A binder for excreted virulence factor EspC (type VII ESX diderm) from Clostridium has to cover a long helical surface where aliphatic and aromatic side chains lie among acidic ones. The chemical problem is to bury the greasy parts while leaving the charges with water or a partner. All structures and binding outcomes here are computed, not measured.

Target sequence: MADTIKVSNELKNIANIIGEAAELVSNASKMYEQDFESFIGMYLGKAENDEKILANNFIKDLNTLSYFYGQAEYYVNYCLENLSAQDKEEAESYNANMV

Starting minibinder, with 94 residues and three helices: DPRRRRRRIIRRFFRVLRRFEDRIDLSDDGRELMEMIVDVLEDIFVEEFLGDDDDDEDEEEKYERVRRRSRRLAEEVADFIRRHRDRLRRRIRR

Here is the predicted structure of the unmutated complex.
């Protein structure tokens, strides 16, 4: 009982930190996109297609990372609900979804 | 032993994360950011959950310590993204 409670609290802290990372990256994606669109509006016609592609690729990267860390947070919370030895099955389930 | 169980859970979690690192389709900049985040998270969790034997610290104090380290992660992510923005702005201005 005490051991399970300590592990549960530690997993909760891990999930919270990962969830904060996901939210941080999501907010950063929105701010970066807004900042880029404002900047190219000021320099209308000067941004070449390559720079627009680079910015869009980075925004896509940020959104992908935010989603990835959101899934990691969900995985940790799933472990909290099932503290029995489910390590292989849980890892295999999330690996299949992320491959 | 609870420390052994904690160590096993944390190691398995980060092993899963690092396995997916190779399979996620990211640009070079996105991959660099992902590796930085995972490295920082692993350092936070290893240091906080595997090396802490202080029984006198209550849960609120432990949570606050972890929160301070999470703030460092937020600062490093913001720094990375700001540098990427500045590089792109310089390319446009050239």
């Amino acid at each position: 009982m005490a051991d399970t409670i300590k592990v549960s609290n530690e997993l909760k802290n891990i999930a919270n930190i990962i969830g904060e990372a996901a939210e941080l990256v999501s907010n950063a994606s929105k701010m970066y996109e807004q900042d880029f669109e404002s900047f190219i509006g000021m320099y209308l016609g000067k941004a070449e297609n390559d720079e627009k592609i680079l910015a869009n690729n980075f925004i896509k990267d940020l959104n992908t990372l935010s989603y990835f860390y959101g899934q990691a947070e969900y995985y940790v919370n799933y472990c909290l609900e099932n503290l029995s030895a489910q390590d292989k099955e849980e890892a295999e389930s999330y690996n299949a979804n992320m491959v | 032993d609870p420390r052994r169980r904690r160590r096993r859970i944390i190691r398995r979690f980060f092993r899963v994360l690092r396995r997916f690192e190779d399979r996620i389709d990211l640009s070079d900049d996105g991959r660099e950011l992902m590796e930085m985040i995972v490295d920082v998270l692993e350092d936070i969790f290893v240091e906080e959950f595997l090396g802490d034997d202080d029984d006198d610290e209550d849960e609120e104090e432990k949570y606050e310590r972890v929160r301070r380290r999470s703030r460092r992660l937020a600062e490093e992510v913001a720094d990375f993204i700001r540098r990427h923005r500045d590089r792109l702005r310089r390319r446009i201005r050239r």

## Round 1: G30L

Binder G30, in helix 2, only grazes target D61 and L65. The predicted effect of G30L on binding is severely detrimental. The variant cannot be placed reliably on the target, possibly because leucine needs room that this spot lacks.

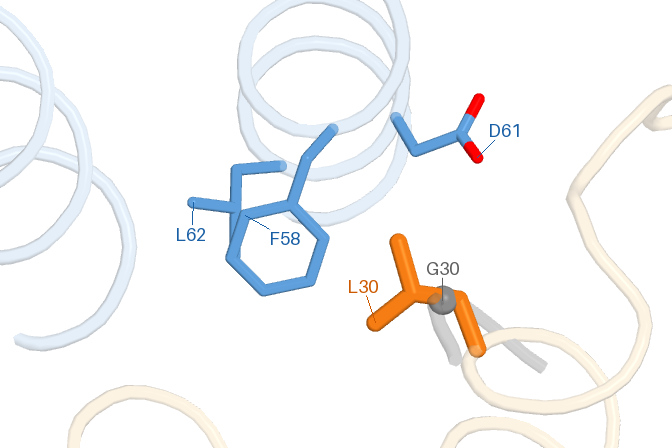
G30L near target F58, D61 and L62, with the old side chain in gray, the new in orange and target residues in blue. In every panel, a dashed line is a polar contact in that particular model; some don't hold up in repeat predictions, and the text doesn't count them.

## Round 2: R12M/F20M/L88I/R94H

Binder F20 (helix 1) rests on target F68, and L88 (helix 3) on target F36, E51, L54 and A55. Binder R12 and R94 have no lasting partners. The variant is predicted to bind about as tightly as the starting design and is not kept. M20 and I88 preserve most of the packing, which may explain the tie.

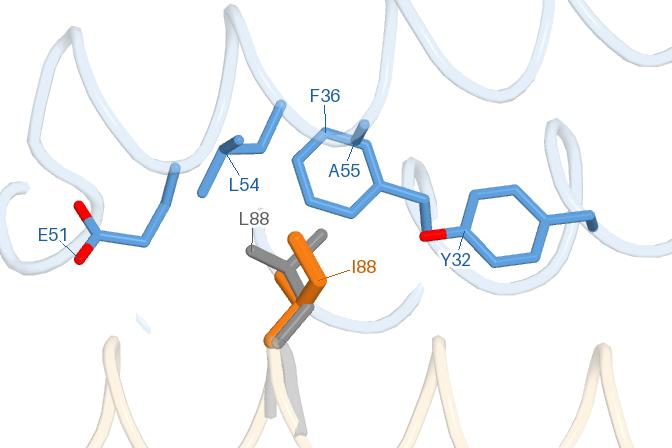
L88I among target Y32, F36, E51, L54 and A55.

## Round 3: R5F/F45N/Y63I/L73F

Binder F45 (helix 2) lies against target I14, I17 and I18. The other three make glancing contacts: R5 with target L83, Y63 with target N13, and L73 with target A21 and L24. Here the mutations sharply lower predicted binding, and no dependable complex emerges. Putting a polar amide against the isoleucines is a plausible cause, though F45N is not tested alone.

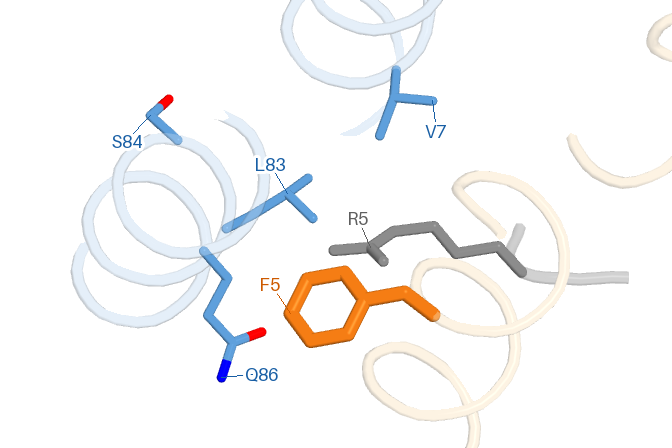
R5F near target V7, L83, S84 and Q86.

## Round 4: E48I

Binder E48, in helix 2, has no consistent contact with the target. Predicted affinity after E48I stands above that of the starting design. I48 packs against target E10 and I14, so the mutation probably adds nonpolar burial while removing an acid from beside another acid. E48I is carried forward.

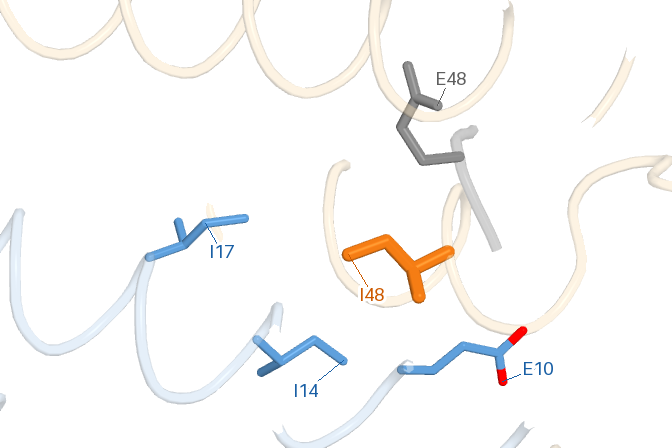
E48I beside target E10, I14 and I17.

## Round 5: M34K

Binder M34, also in helix 2, leans on target L65. The computed verdict on M34K is a loss. Lysine still reaches L65, but its charged tip likely suits this hydrophobic neighbor less well than methionine does.

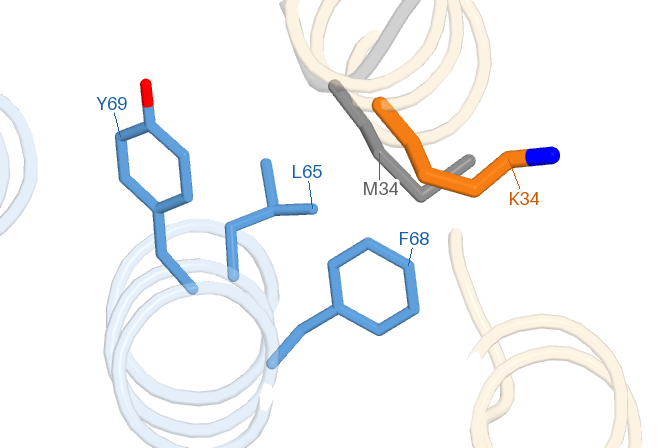
M34K beside target L65, F68 and Y69.

## Round 6: I92F

At the end of helix 3, binder I92 contacts target F39, K46, A47 and E51. The I92F form is predicted to perform far worse than the best design so far. The ring adds target F36, I40 and Y43 and gives up K46, while binder L88, R89 and R93 lose contacts, including the R89 salt bridge to target D35. The extra bulk seems to unsettle its neighbors.

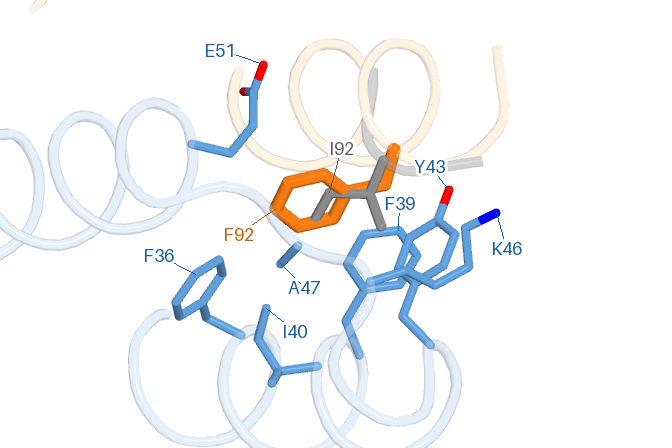
I92F among target F36, F39, I40, Y43, K46, A47 and E51.

## Round 7: I24W/G30Y/H84M/R85Y

Binder I24, in the first loop, sits on target F68, and G30 skims target D61 and L65. In helix 3, H84 hydrogen-bonds to target Y32 and touches F58, while R85 lies on target Y32 and D35. The modelled effect is strongly detrimental, leaving no trustworthy binding geometry. Crowding at binder position 30 would fit round 1, but any of the four could contribute.

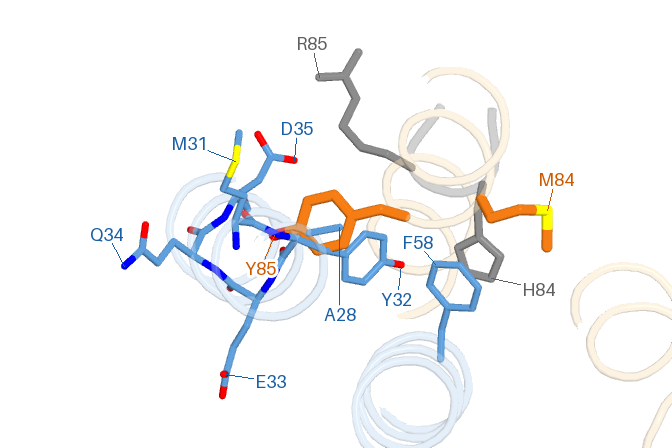
R85Y and H84M near target Y32, D35 and F58, with the variant laid onto the earlier design's pose.

## Round 8: I24R

This time binder I24, the loop's contact with target F68, changes alone. The variant is expected to bind much less tightly than the best design so far. R24 finds no stable partner, and binder L26 leaves target L65, suggesting that the loop needs a hydrophobic anchor.

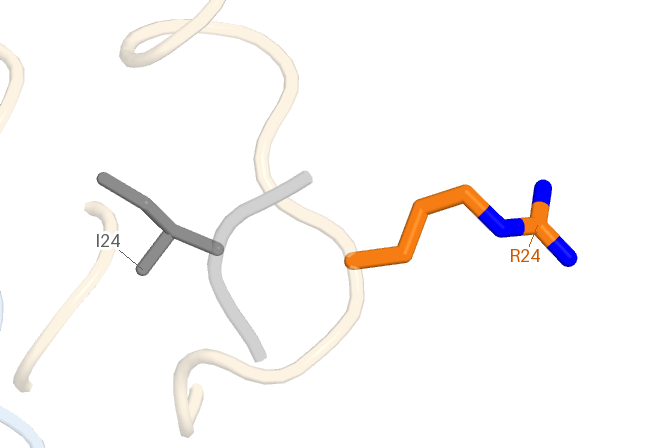
I24R, with the old binder laid onto the new pose and no target residue close enough to draw.

## Round 9: R12F

Binder R12, in helix 1, brushes target Y75. Here R12F lowers predicted binding. F12 does settle on Y75, but binder R5 loses its salt bridge to target D3 and its hydrogen bond to T4. The aromatic contact may not repay those losses.

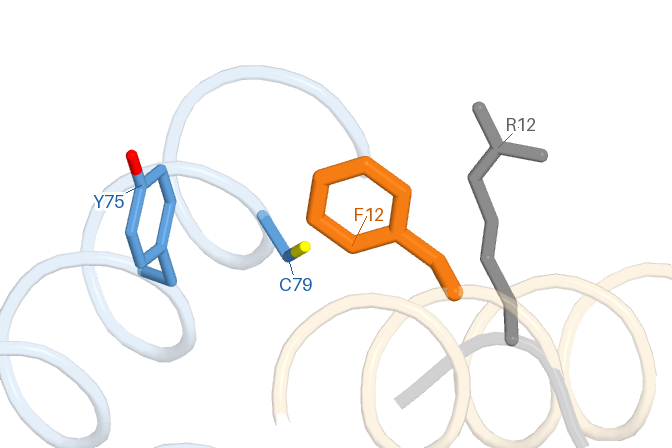
R12F beside target Y75 and C79.

## Round 10: E21Q

Binder E21, late in helix 1, just reaches target F68. Computed affinity after E21Q falls below that of the best design so far. Glutamine makes the same faint contact, and binder R5 again releases target D3 and T4. The local contacts do not explain the result.

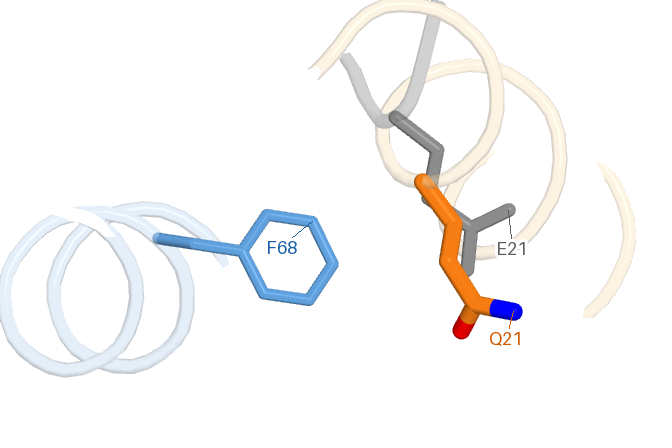
E21Q beside target F68.

## Round 11: R6K

Binder R6, in helix 1, forms salt bridges with target D3 and E10, touches target V7 and lies near the like charge of target K6. R6K comes out as a predicted loss. Lysine keeps V7 and E10, but both it and binder R5 lose D3. Arginine's longer, forked side chain probably spans the acids better.

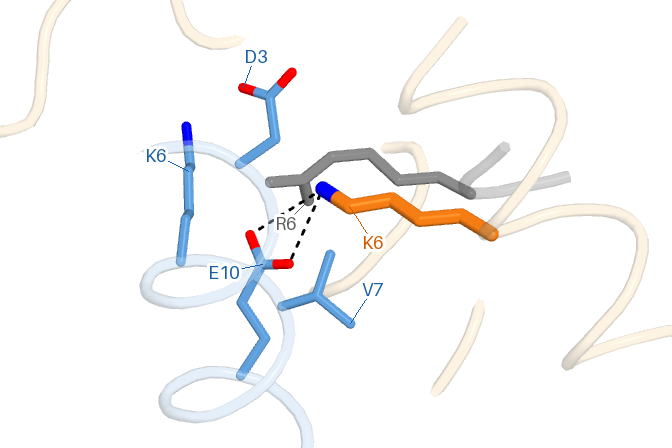
R6K among target D3, K6, V7 and E10.

## Round 12: S70R

Binder S70, in helix 3, makes only marginal contact with target I17. The S70R form is predicted to outperform the best design so far. Arginine lies against I17 and forms a salt bridge with target E20, so its nonpolar stem and charged tip both appear useful. S70R is carried forward.

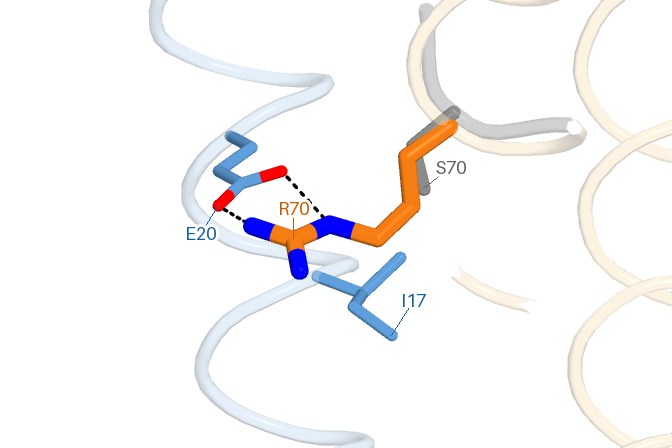
S70R beside target I17 and E20.

## Round 13: L88M

Binder L88 nestles among target F36, E51, L54 and A55. The predicted effect of L88M is neutral, and leucine stays. Methionine holds only E51 and L54, but binder I92 picks up F36, perhaps compensating.

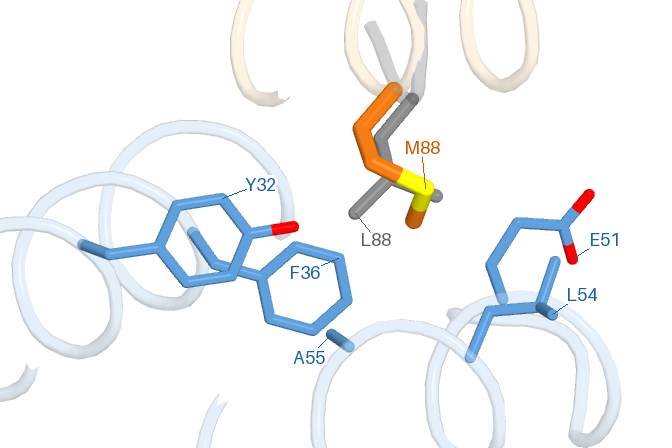
L88M among target Y32, F36, E51, L54 and A55.

## Round 14: R70V

Binder R70 engages target I17 and E20. The R70V variant is modelled to bind far less tightly than the best design so far. Valine touches target A21 instead, and binder F45 and L73 lose packing on target I18 and L24, respectively. The missing salt bridge probably matters, and a branched side chain may also disturb the local fit.

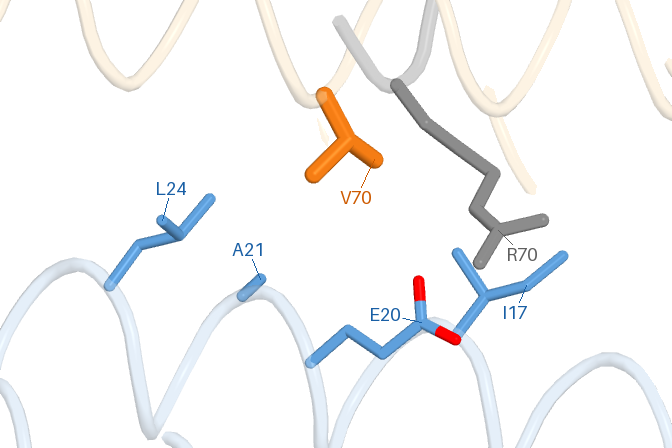
R70V near target I17, E20, A21 and L24.

## Round 15: I24L/S27T/V38N/L88V

In the binder's first loop, I24 contacts target F68 and S27 hydrogen-bonds to target D61. Binder V38 (helix 2) grazes target Y69, and L88 meets target F36, E51, L54 and A55. Together the mutations raise predicted binding, and all four are carried forward.

L24 stays on target F68, T27 adds packing to its hydrogen bonds with target D61, and N38 hydrogen-bonds to target Y69. V88 retains target F36 and L54. Binder G30 also gains a backbone hydrogen bond to D61. Better polar pairing may explain the gain, but no single mutation can be credited.

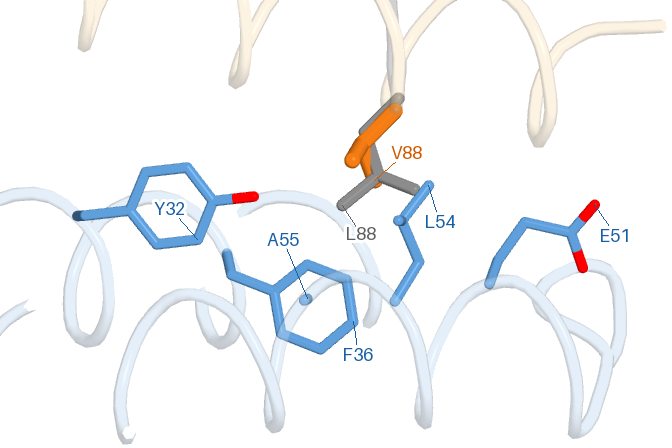
L88V among target Y32, F36, E51, L54 and A55.

## Round 16: I37V

Binder I37, in helix 2, packs against target Y69. Predicted affinity after I37V stands level with that of the best design so far, and isoleucine stays. Valine keeps the contact, so the extra carbon seems dispensable.

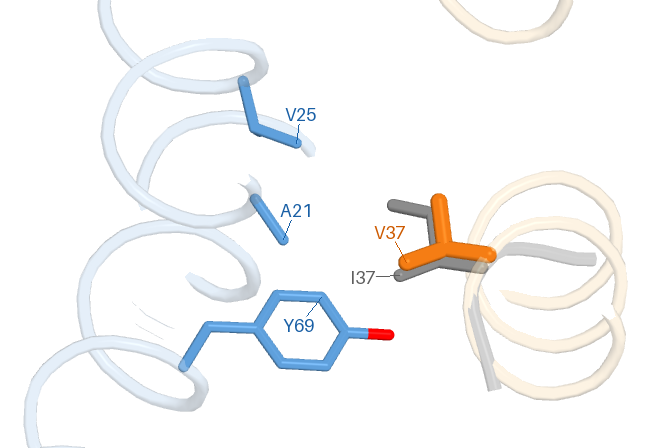
I37V near target A21, V25 and Y69.

## Round 17: D53E

Binder D53, in the second loop, has no persistent target partner. The computed verdict on D53E is neutral, and it is not kept. Glutamate finds no partner either and preserves the charge, which likely explains the tie.

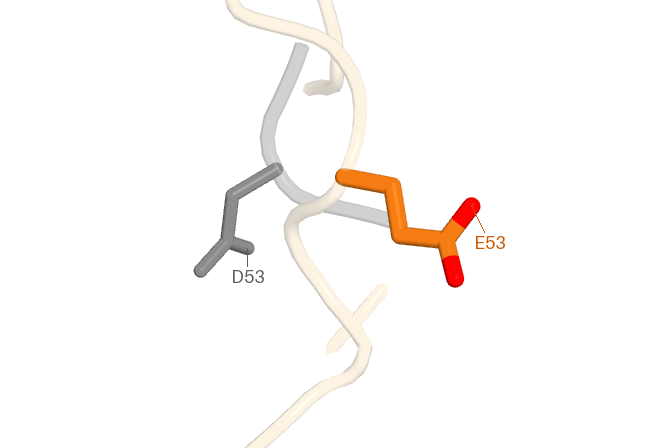
D53E, with the old binder laid onto the new pose and no target residue near enough to show.

## Round 18: M34Q/R70D/R89Q/R93Q

Binder M34 touches target L65 and has a backbone hydrogen bond to target Y69. In helix 3, R70 engages target I17 and E20, R89 target D35 and F39, and R93 target F39 and Y43. This form is predicted to perform worse than the best design so far. Q93 gains a hydrogen bond to target Y43, but Q34 loses the one to Y69, Q89 drops the D35 salt bridge, and D70 sets an acid beside E20. Poorer charge pairing is a likely contributor, although the mutations are not separated.

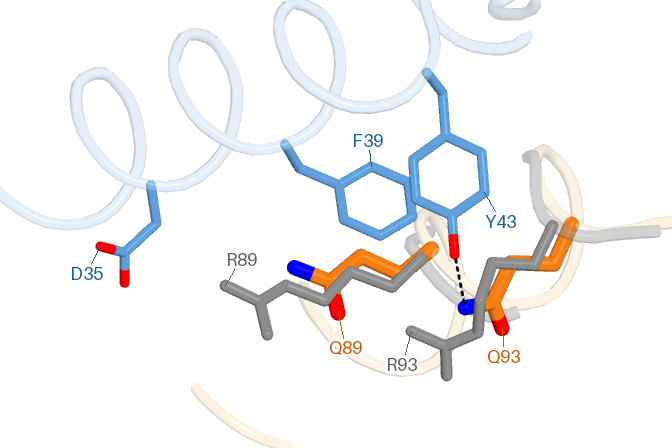
R93Q and R89Q beside target D35, F39 and Y43.

## What the predictions favor

The best design overall comes from round 15. It carries I24L/S27T/V38N/E48I/S70R/L88V and is predicted to bind far better than the start, with a confidently modelled interface.

Final sequence: DPRRRRRRIIRRFFRVLRRFEDRLDLTDDGRELMEMINDVLEDIFVEIFLGDDDDDEDEEEKYERVRRRRRRLAEEVADFIRRHRDRVRRRIRR

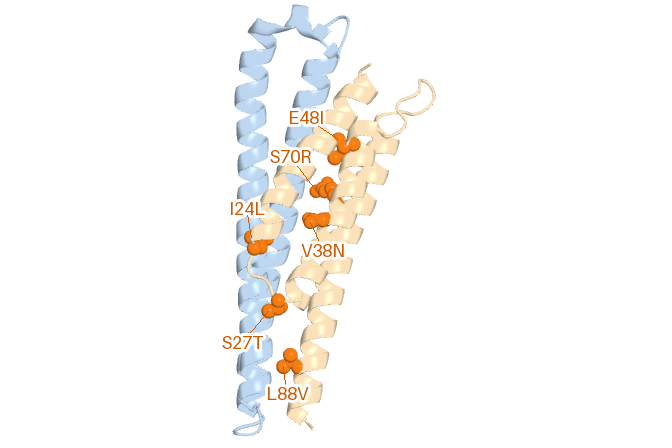
The final complex, with the target in pale blue, the binder in pale orange and side chains that differ from the start as orange spheres.

The predictions favor hydrophobic cover along the target's helices. Binder F13, F45, I48 and F49 cover the region of target I14 and I18, and binder L17, L24, L26, L33 and M34 that of target L65 and F68. Binder I81, V88 and I92 follow target Y32, F36 and F39. Aliphatic residues suit binder positions 24, 48 and 92, while 37 and 88 tolerate modest changes of shape.

They also favor polar partners beside that packing: arginines at binder positions 6 and 70 for target D3, E10 and E20, and probably at 5 and 89 for target D3 and D35. Hydrogen-bonding side chains at binder 27 and 38 match target D61 and Y69, though these are only tested in combination.

The changes to avoid, by these predictions, are bulk at binder position 30, phenylalanine at 12 or 92, positive charge at 24 or 34, glutamine at 21, and shorter replacements for R6 or R70. A new contact is worth weighing against whatever the rest of the interface loses.